# A minibinder for a transglycosylase SLT domain-containing protein

The target is a transglycosylase SLT domain-containing protein from Acetobacteraceae, or possibly one domain of it.

Target sequence: MMTPQRFLAEVVEPALRALDLDSPGARELLLGTALQETGLRNIPQEGGPALGYFQMEPCTHDDIWARFLAYRPDLAGKVKALLPDGAPLASDLLSYPLYATAMARLLYARVAAPLPAAGDIAAQAAYYKRWYNTPEGAATVGEYLANWRSAMGEGACAPGSPGY

Starting minibinder, 64 residues: MTREEYKAELRRLSRELIEMAERLDAGTLSKKETRELEKRHDELFDEFMRVWREFMALKAREAQ

Predicted complex (target, then binder):
């Protein structure tokens, strides 16, 4: 199945470069978001409307186009270039992994608060919870960190490690 | 391949990948069946990405 390393190299990095919104912190945040949302599985939500690796809802997808990209034609063009057809649909979140990544990145681009620093996974988890999942959502910072640790192995501590 | 042939192939590959992911997520497969489907999914994902990259390159050349 999809590994974090493959997802970063083949999906996240190319999508972020296409938007000119690439940074180590953005790469980590999008990976962590997809790990929390789906464990890197490209699926429709069971019992709900959310779609793809990042579980974005069609209403959120449409709002980004109507209220953010409508005023940014250069960025809109970069996003459309990630699709075979020029007319974006919410179902494209499921069909095209780079497009789904771009749309998740743009959800975060609407937030005035700067992205957390690369390496600061705890800050990234809090940022995800506040701005992507939102206070009303079911995810917790602890779940995000556990999913990151499970997938990346970086949270596994040697016996006696001061950082855990 | 033409533009329309690329688009048709991408739609076909995407549909198949989504179906495989749904079968894996449903949790109804044996351990052996899961390994086999995961292998096929990874092979098909490789093909999808190859076709997608070729099509994006075609689009870039035609935009010049």
């Amino acid at each position: 199945m999809m590994t974090p390393q493959r997802f970063l190299a083949e999906v996240v990095e190319p999508a972020l470069r296409a938007l000119d919104l690439d940074s180590p912190g953005a790469r980590e945040l999008l990976l962590g978001t997809a790990l929390q949302e789906t464990g890197l599985r490209n699926i429709p939500q069971e019992g709900g409307p959310a779609l793809g690796y990042f579980q974005m809802e069609p209403c959120t997808h449409d709002d980004i186009w109507a209220r953010f990209l409508a005023y940014r034609p250069d960025l809109a063009g970069k996003v459309k270039a990630l699709l075979p057809d020029g007319a974006p649909l919410a179902s494209d979140l499921l069909s095209y992994p780079l497009y789904a990544t771009a749309m998740a990145r743009l959800l975060y681009a609407r937030v005035a608060a700067p992205l957390p620093a690369a390496g600061d996974i705890a800050a990234q988890a809090a940022y995800y919870k506040r701005w992507y999942n939102t206070p009303e959502g079911a995810a917790t910072v602890g779940e995000y960190l556990a999913n990151w640790r499970s997938a990346m192995g970086e949270g596994a501590c040697a016996p006696g490690s001061p950082g855990y | 391949m033409t533009r329309e042939e690329y688009k048709a192939e991408l739609r076909r590959l995407s549909r198949e990948l989504i179906e495989m992911a749904e079968r894996l997520d449903a949790g109804t497969l044996s351990k052996k069946e899961t390994r086999e489907l995961e292998k096929r999914h990874d092979e098909l994902f490789d093909e999808f990405m190859r076709v997608w990259r070729e099509f994006m390159a075609l689009k870039a050349r035609e935009a010049q």

The site spans the target's N-terminus from Met1 to Glu10, its Arg41–Pro44 loop, and its Leu82–Asp85 and Leu94–Leu98 stretches. Two binder helices lie across this surface, and each round mutates the working design, the best so far. The structures and binding effects, however reasonable they look, are computed rather than measured.

## Helix 2 and the target's N-terminus

Round 1. If Asp42→Ser is introduced, predicted binding improves. The aspartate, on helix 2, hydrogen-bonds to the backbone of target Met1, while serine bonds to target Arg6 instead. A small neutral hydroxyl may fit here more easily than a carboxylate. Ser42 is kept.

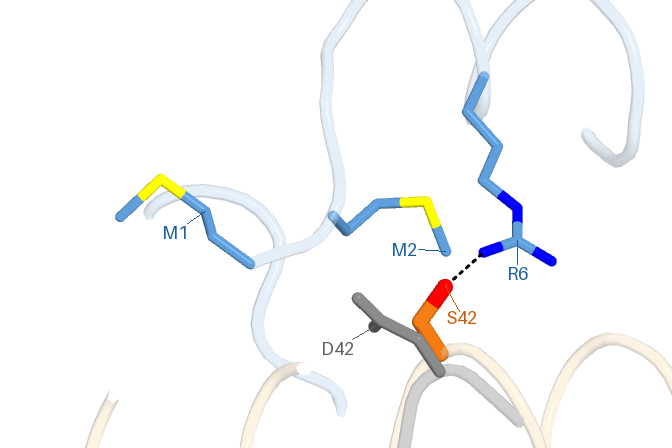
Asp42→Ser beside target Met1, Met2 and Arg6, with the old side chain gray, the new one orange and the target blue. The close-ups each come from a single predicted structure, whose polar contacts are dashed; the text goes by what most predictions agree on, which may be fewer bonds.

Round 2. Computed for Glu38→Lys: weaker binding. Both side chains rest against target Met1, but binder Arg53 loses its salt bridge to target Glu10. A positive charge may also be unwelcome near target Arg41. Glu38 stays.

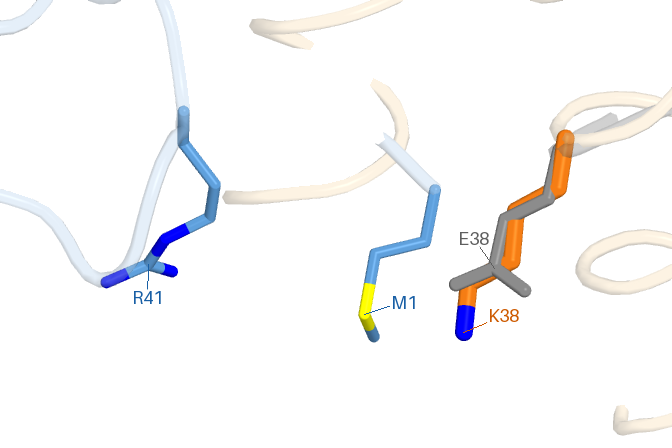
Glu38→Lys with target Met1 and Arg41.

Round 3. Phe45→Trp/Asp46→Tyr leaves the modelled hold looser than the working design's. Tryptophan keeps contact with target Met2 and Arg6, reaches Val11 and Pro97, and hydrogen-bonds to Glu10. Tyrosine, however, gives up the salt bridge to target Arg6, and binder Arg53 loses its bridge too. Those losses may outweigh the added packing, and the pair is dropped.

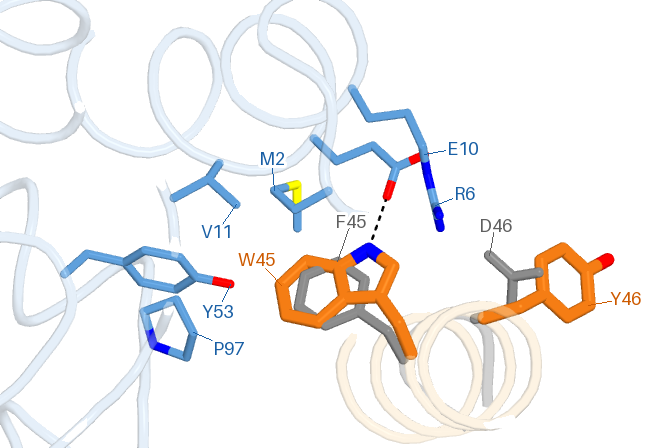
Phe45→Trp/Asp46→Tyr among target Met2, Arg6, Glu10, Val11 and Pro97.

Round 4. My read on Arg3→Asn/Asp46→Trp is a large expected loss in affinity. On helix 1, position 3 loses a faint contact with target Pro84. Trp46 lies against target Arg6 and Glu10 in place of the salt bridge, while binder Ser42 and Phe45 lose contacts with that arginine, which suggests crowding. Neither mutation is kept.

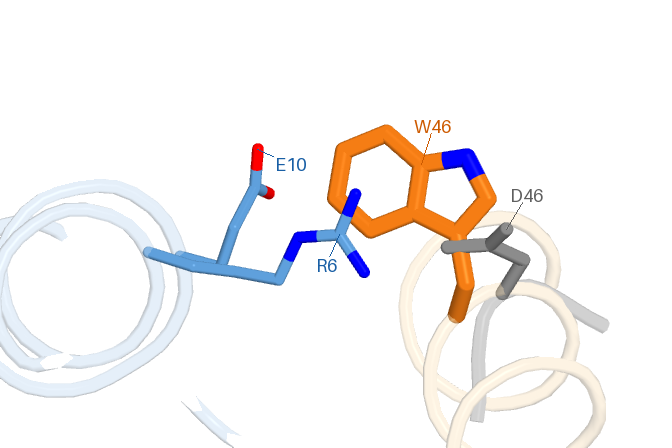
Asp46→Trp with target Arg6 and Glu10.

## The patch around target Leu82 and Leu98

Round 5. Given Glu22→Ile/Trp52→Tyr, predicted binding rises. On helix 1, isoleucine meets target Pro44 as glutamate does, but offers the ring a nonpolar partner. On helix 2, tryptophan contacts target Leu82 and Leu98; tyrosine keeps Leu98, adds Tyr96 and hydrogen-bonds to the Leu82 backbone. Either mutation could account for the gain, and both carry forward.

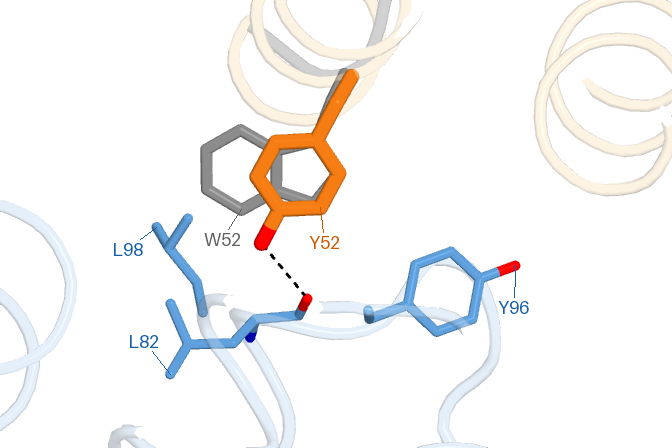
Trp52→Tyr with target Leu82, Tyr96 and Leu98.

Round 6. The computed call for Ile22→Tyr/Tyr52→Leu/Phe55→Trp is a large loss. Position 22 lets go of target Pro44, and Leu52, with neither ring nor hydroxyl, only grazes target Leu98. Position 55 meets target Pro84 with either ring, so the other two mutations are the likelier causes. All three are discarded.

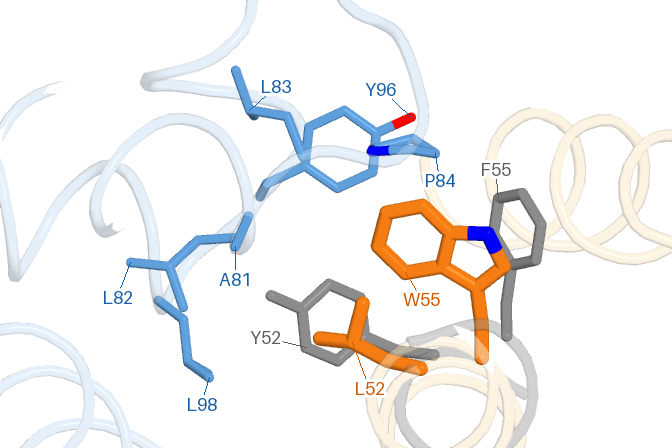
Tyr52→Leu/Phe55→Trp with target Leu82, Pro84, Tyr96 and Leu98.

Round 7. If Phe48→Met/Lys59→Arg is introduced, predicted binding is severely impaired. Methionine keeps target Pro97 but loses Tyr96. Arginine retains lysine's bond to the target Leu83 backbone, adds one to Lys80 and touches Ala81, yet binder Lys7 and Arg53 lose salt bridges. The missing aromatic contact and bridges may explain the result. The working design stands.

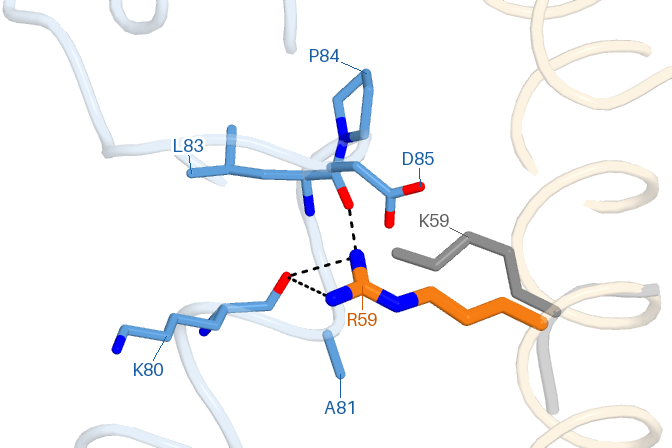
Lys59→Arg with target Lys80, Ala81 and Leu83.

## Helix 1 and the target's Arg41–Pro44 loop

Round 8. Computed for Arg11→Leu/Ala21→Asp/Asp46→Ser: tighter binding. Where alanine only skims the loop, Asp21 forms a salt bridge with target Arg41 and a hydrogen bond to the Asn42 backbone. Ser46 trades the salt bridge with target Arg6 for a hydrogen bond, removing a negative charge near target Glu10. Leu11 brushes target Ser95 and Tyr96, where arginine has no stable contact. The loop anchor and reduced repulsion plausibly help, though neither is isolated. All three carry forward.

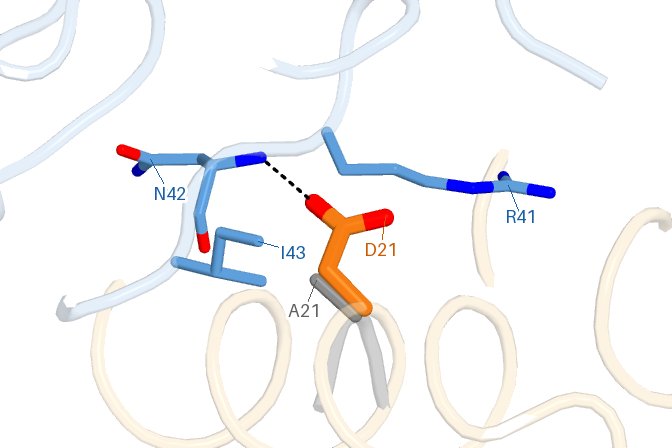
Ala21→Asp with target Arg41, Asn42 and Ile43.

Round 9. Ile18→Val leaves the predicted hold about as it was. Both branched side chains contact target Leu94, so the extra carbon seems to matter little. Ile18 stays.

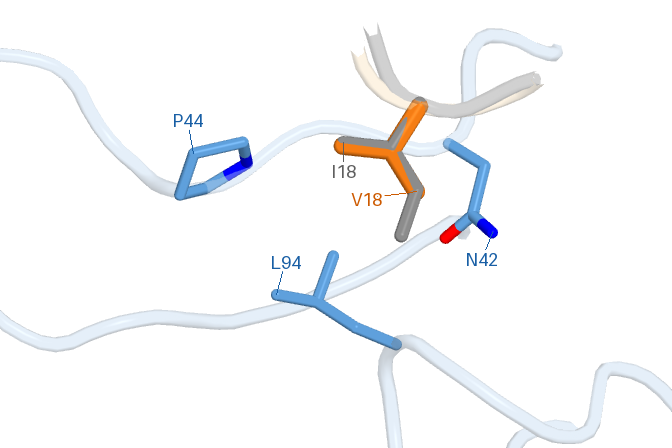
Ile18→Val with target Asn42, Pro44 and Leu94.

Round 10. For Leu24→Gln/Glu38→Leu/Met56→Ile, I read no real difference in predicted affinity. Position 24 still contacts target Arg41. Leu38 stays against target Met1 without glutamate's polar bonds, and Ile56 meets target Leu82 and Leu98 more lightly. Target Arg41 now pairs with binder Asp25 instead of Asp21 and Glu38, which may compensate. None is adopted.

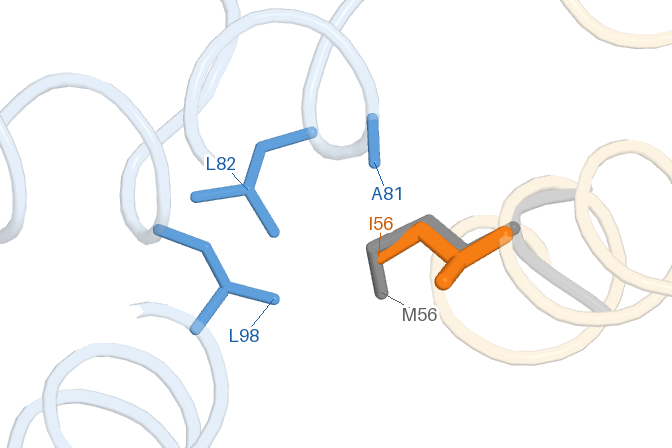
Met56→Ile with target Ala81, Leu82 and Leu98.

Round 11. Given Ile22→Val, modelled binding stays roughly level. The contact shifts from target Pro44 to Ile43, apparently an even exchange of nonpolar partners. Ile22 remains.

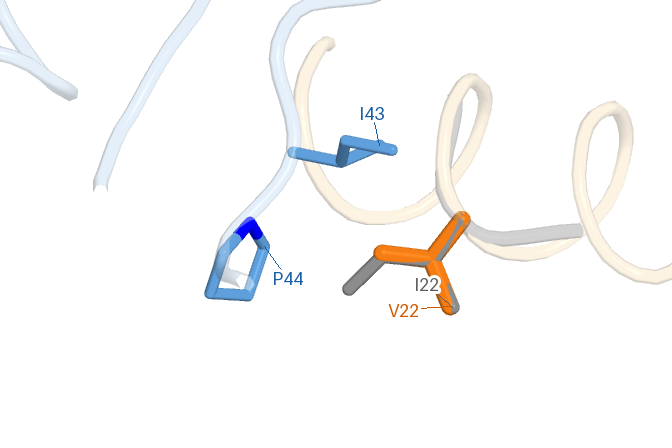
Ile22→Val with target Ile43 and Pro44.

## Binder position 45 and the polar contacts

Round 12. The predicted call for Glu38→Lys/Phe45→Leu/Tyr52→Asn is a loss. Leu45 still contacts target Met2 and Arg6. Lys38 stays beside target Met1 but cannot pair with target Arg41, which also loses its bridge to binder Asp21. Asn52 gives up the bond to target Leu82 and nearly all of tyrosine's packing. Rounds 2 and 6 point toward positions 38 and 52 as causes. The set is dropped.

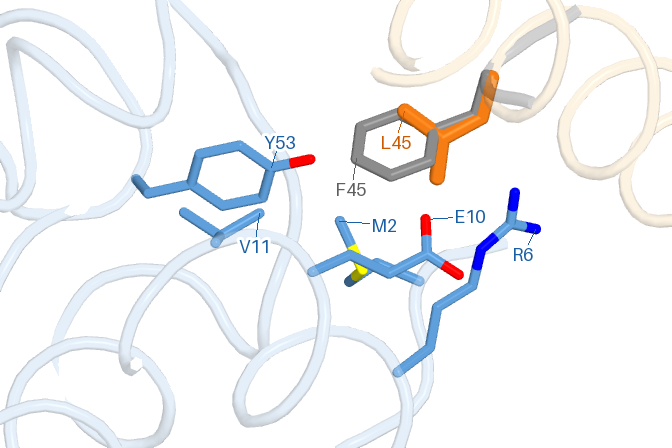
Phe45→Leu with target Met2, Arg6 and their neighbors.

Round 13. If Lys7→His/Asp21→Ser/Phe45→Tyr is introduced, computed binding weakens. His7 keeps target Pro84, and Tyr45 keeps target Met2 and Arg6. Ser21 loses both polar bonds to the loop, and binder Leu24 and Glu38 also lose contacts with target Arg41. That loosened grip is the likeliest explanation, even though binder Asp25 picks up a bridge there. Nothing is kept.

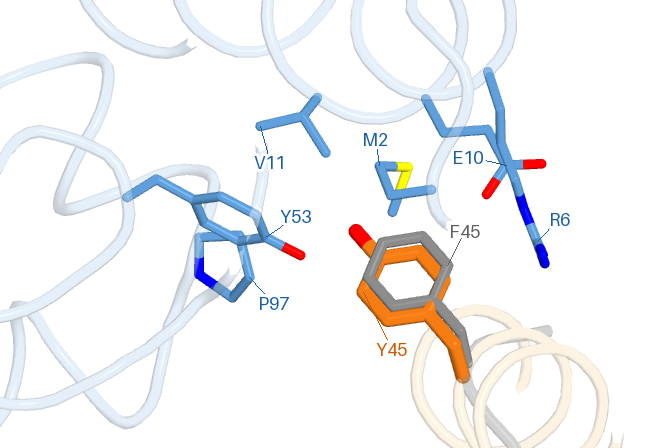
Phe45→Tyr with target Met2, Arg6, Glu10 and Pro97.

Round 14. Computed for Ile18→Glu/Asp21→Lys/Phe45→Tyr: much weaker binding. The binder cannot be placed reliably, so there are no new contacts to interpret. Chemically, Glu18 would bring a charge to target Leu94, and Lys21 would face the like charge of target Arg41. The working design is unchanged.

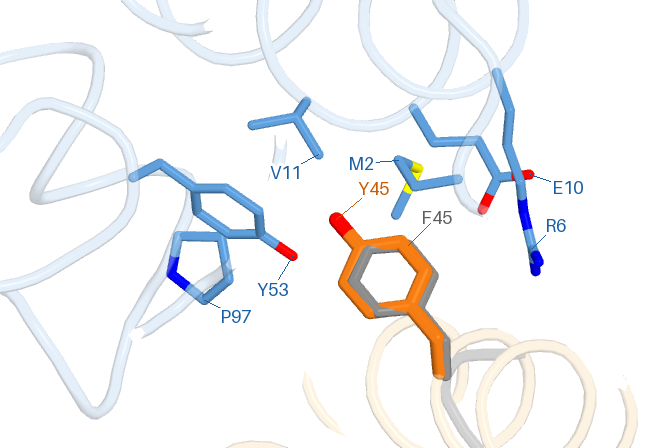
Phe45→Tyr, laid onto the earlier design's pose, with target Met2, Arg6 and Glu10.

## The target's Leu83–Asp85 loop

Round 15. Phe55→Tyr leaves the modelled hold essentially unchanged. The ring keeps target Pro84, loses Leu83 and gains a hydrogen bond to the Asp85 backbone, which may only repay the cost of taking the hydroxyl out of water. Phe55 stays.

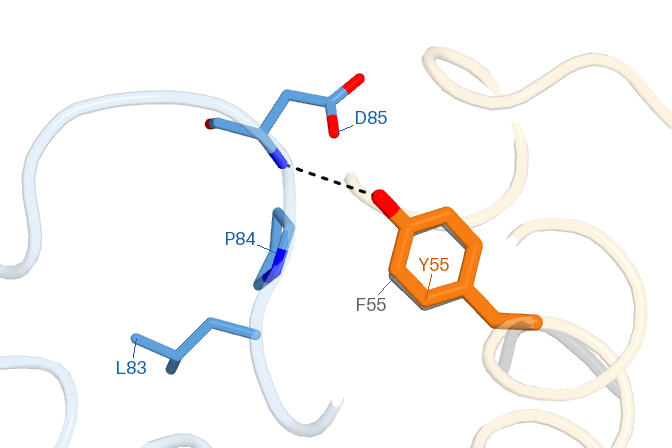
Phe55→Tyr with target Leu83, Pro84 and Asp85.

Round 16. My read on Lys7→Ile/Lys59→Leu is a steep fall in expected affinity. No dependable arrangement of the complex emerges, so the cause is uncertain. In the working design Lys7 lies against target Pro84, and Lys59 donates hydrogen bonds to the backbone of target Lys80 and Leu83, which a leucine side chain cannot do. Both lysines remain.

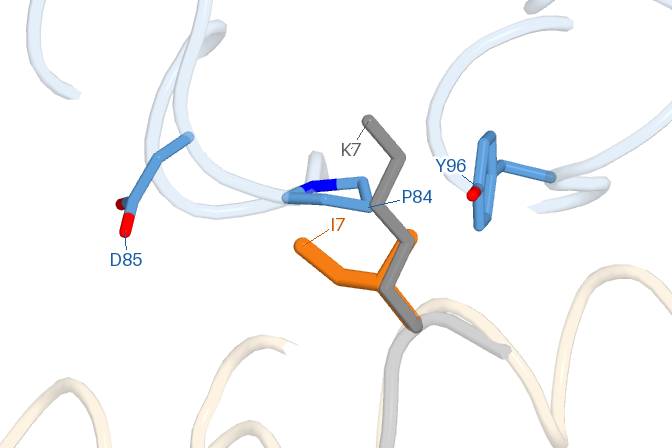
Lys7→Ile, laid onto the earlier design's pose, with target Pro84, Asp85 and Tyr96.

Round 17. Given Ser14→Tyr/Asp25→Trp/Lys59→Trp, predicted binding drops sharply. Tyr14 extends from target Ser95 to Leu94, and Trp25 from target Ile43 to Arg41 and Asn42. Binder Ile18 and Asp21 meanwhile lose packing on those surfaces, as if displaced by the rings. Trp59 makes no lasting contact in place of lysine's backbone bonds. The set is discarded.

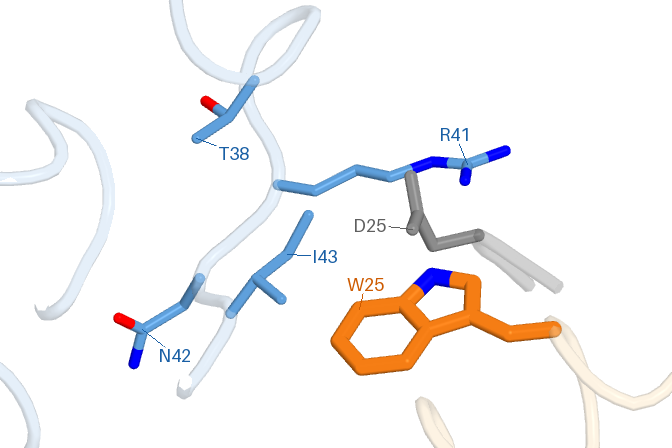
Asp25→Trp with target Thr38, Arg41, Asn42 and Ile43.

## The whole interface

The best design comes from round 8 and carries Arg11→Leu/Ala21→Asp/Glu22→Ile/Asp42→Ser/Asp46→Ser/Trp52→Tyr. It is predicted to bind far better than the start, with a confidently modelled interface.

Final sequence: MTREEYKAELLRLSRELIEMDIRLDAGTLSKKETRELEKRHSELFSEFMRVYREFMALKAREAQ

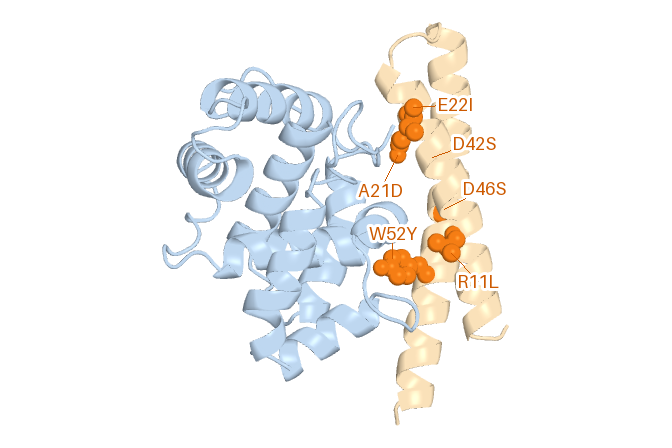
The final complex, with the target pale blue, the binder pale orange and side chains that differ from the start as orange spheres.

On binder helix 1, the predictions favor aspartate at 21 for target Arg41 and Asn42, with branched nonpolar residues at 18 and 22 for target Leu94 and the Ile43–Pro44 pair. On helix 2, they favor glutamate at 38, small hydroxyls at 42 and 46 for target Arg6, and phenylalanine at 45. Binder Phe48 and Tyr52 cover the target's Tyr96–Leu98 surface, position 55 accepts phenylalanine or tyrosine, and Lys59 supplies hydrogen bonds to the target backbone.

The predictions disfavor positive charge at binder positions 21 and 38, large rings at 46, and short nonaromatic residues at 52. Every variant that replaces Lys59 is also predicted to bind far worse. Most of these preferences come from combined mutations, so they are less certain than those tested alone, such as serine at 42 and glutamate over lysine at 38.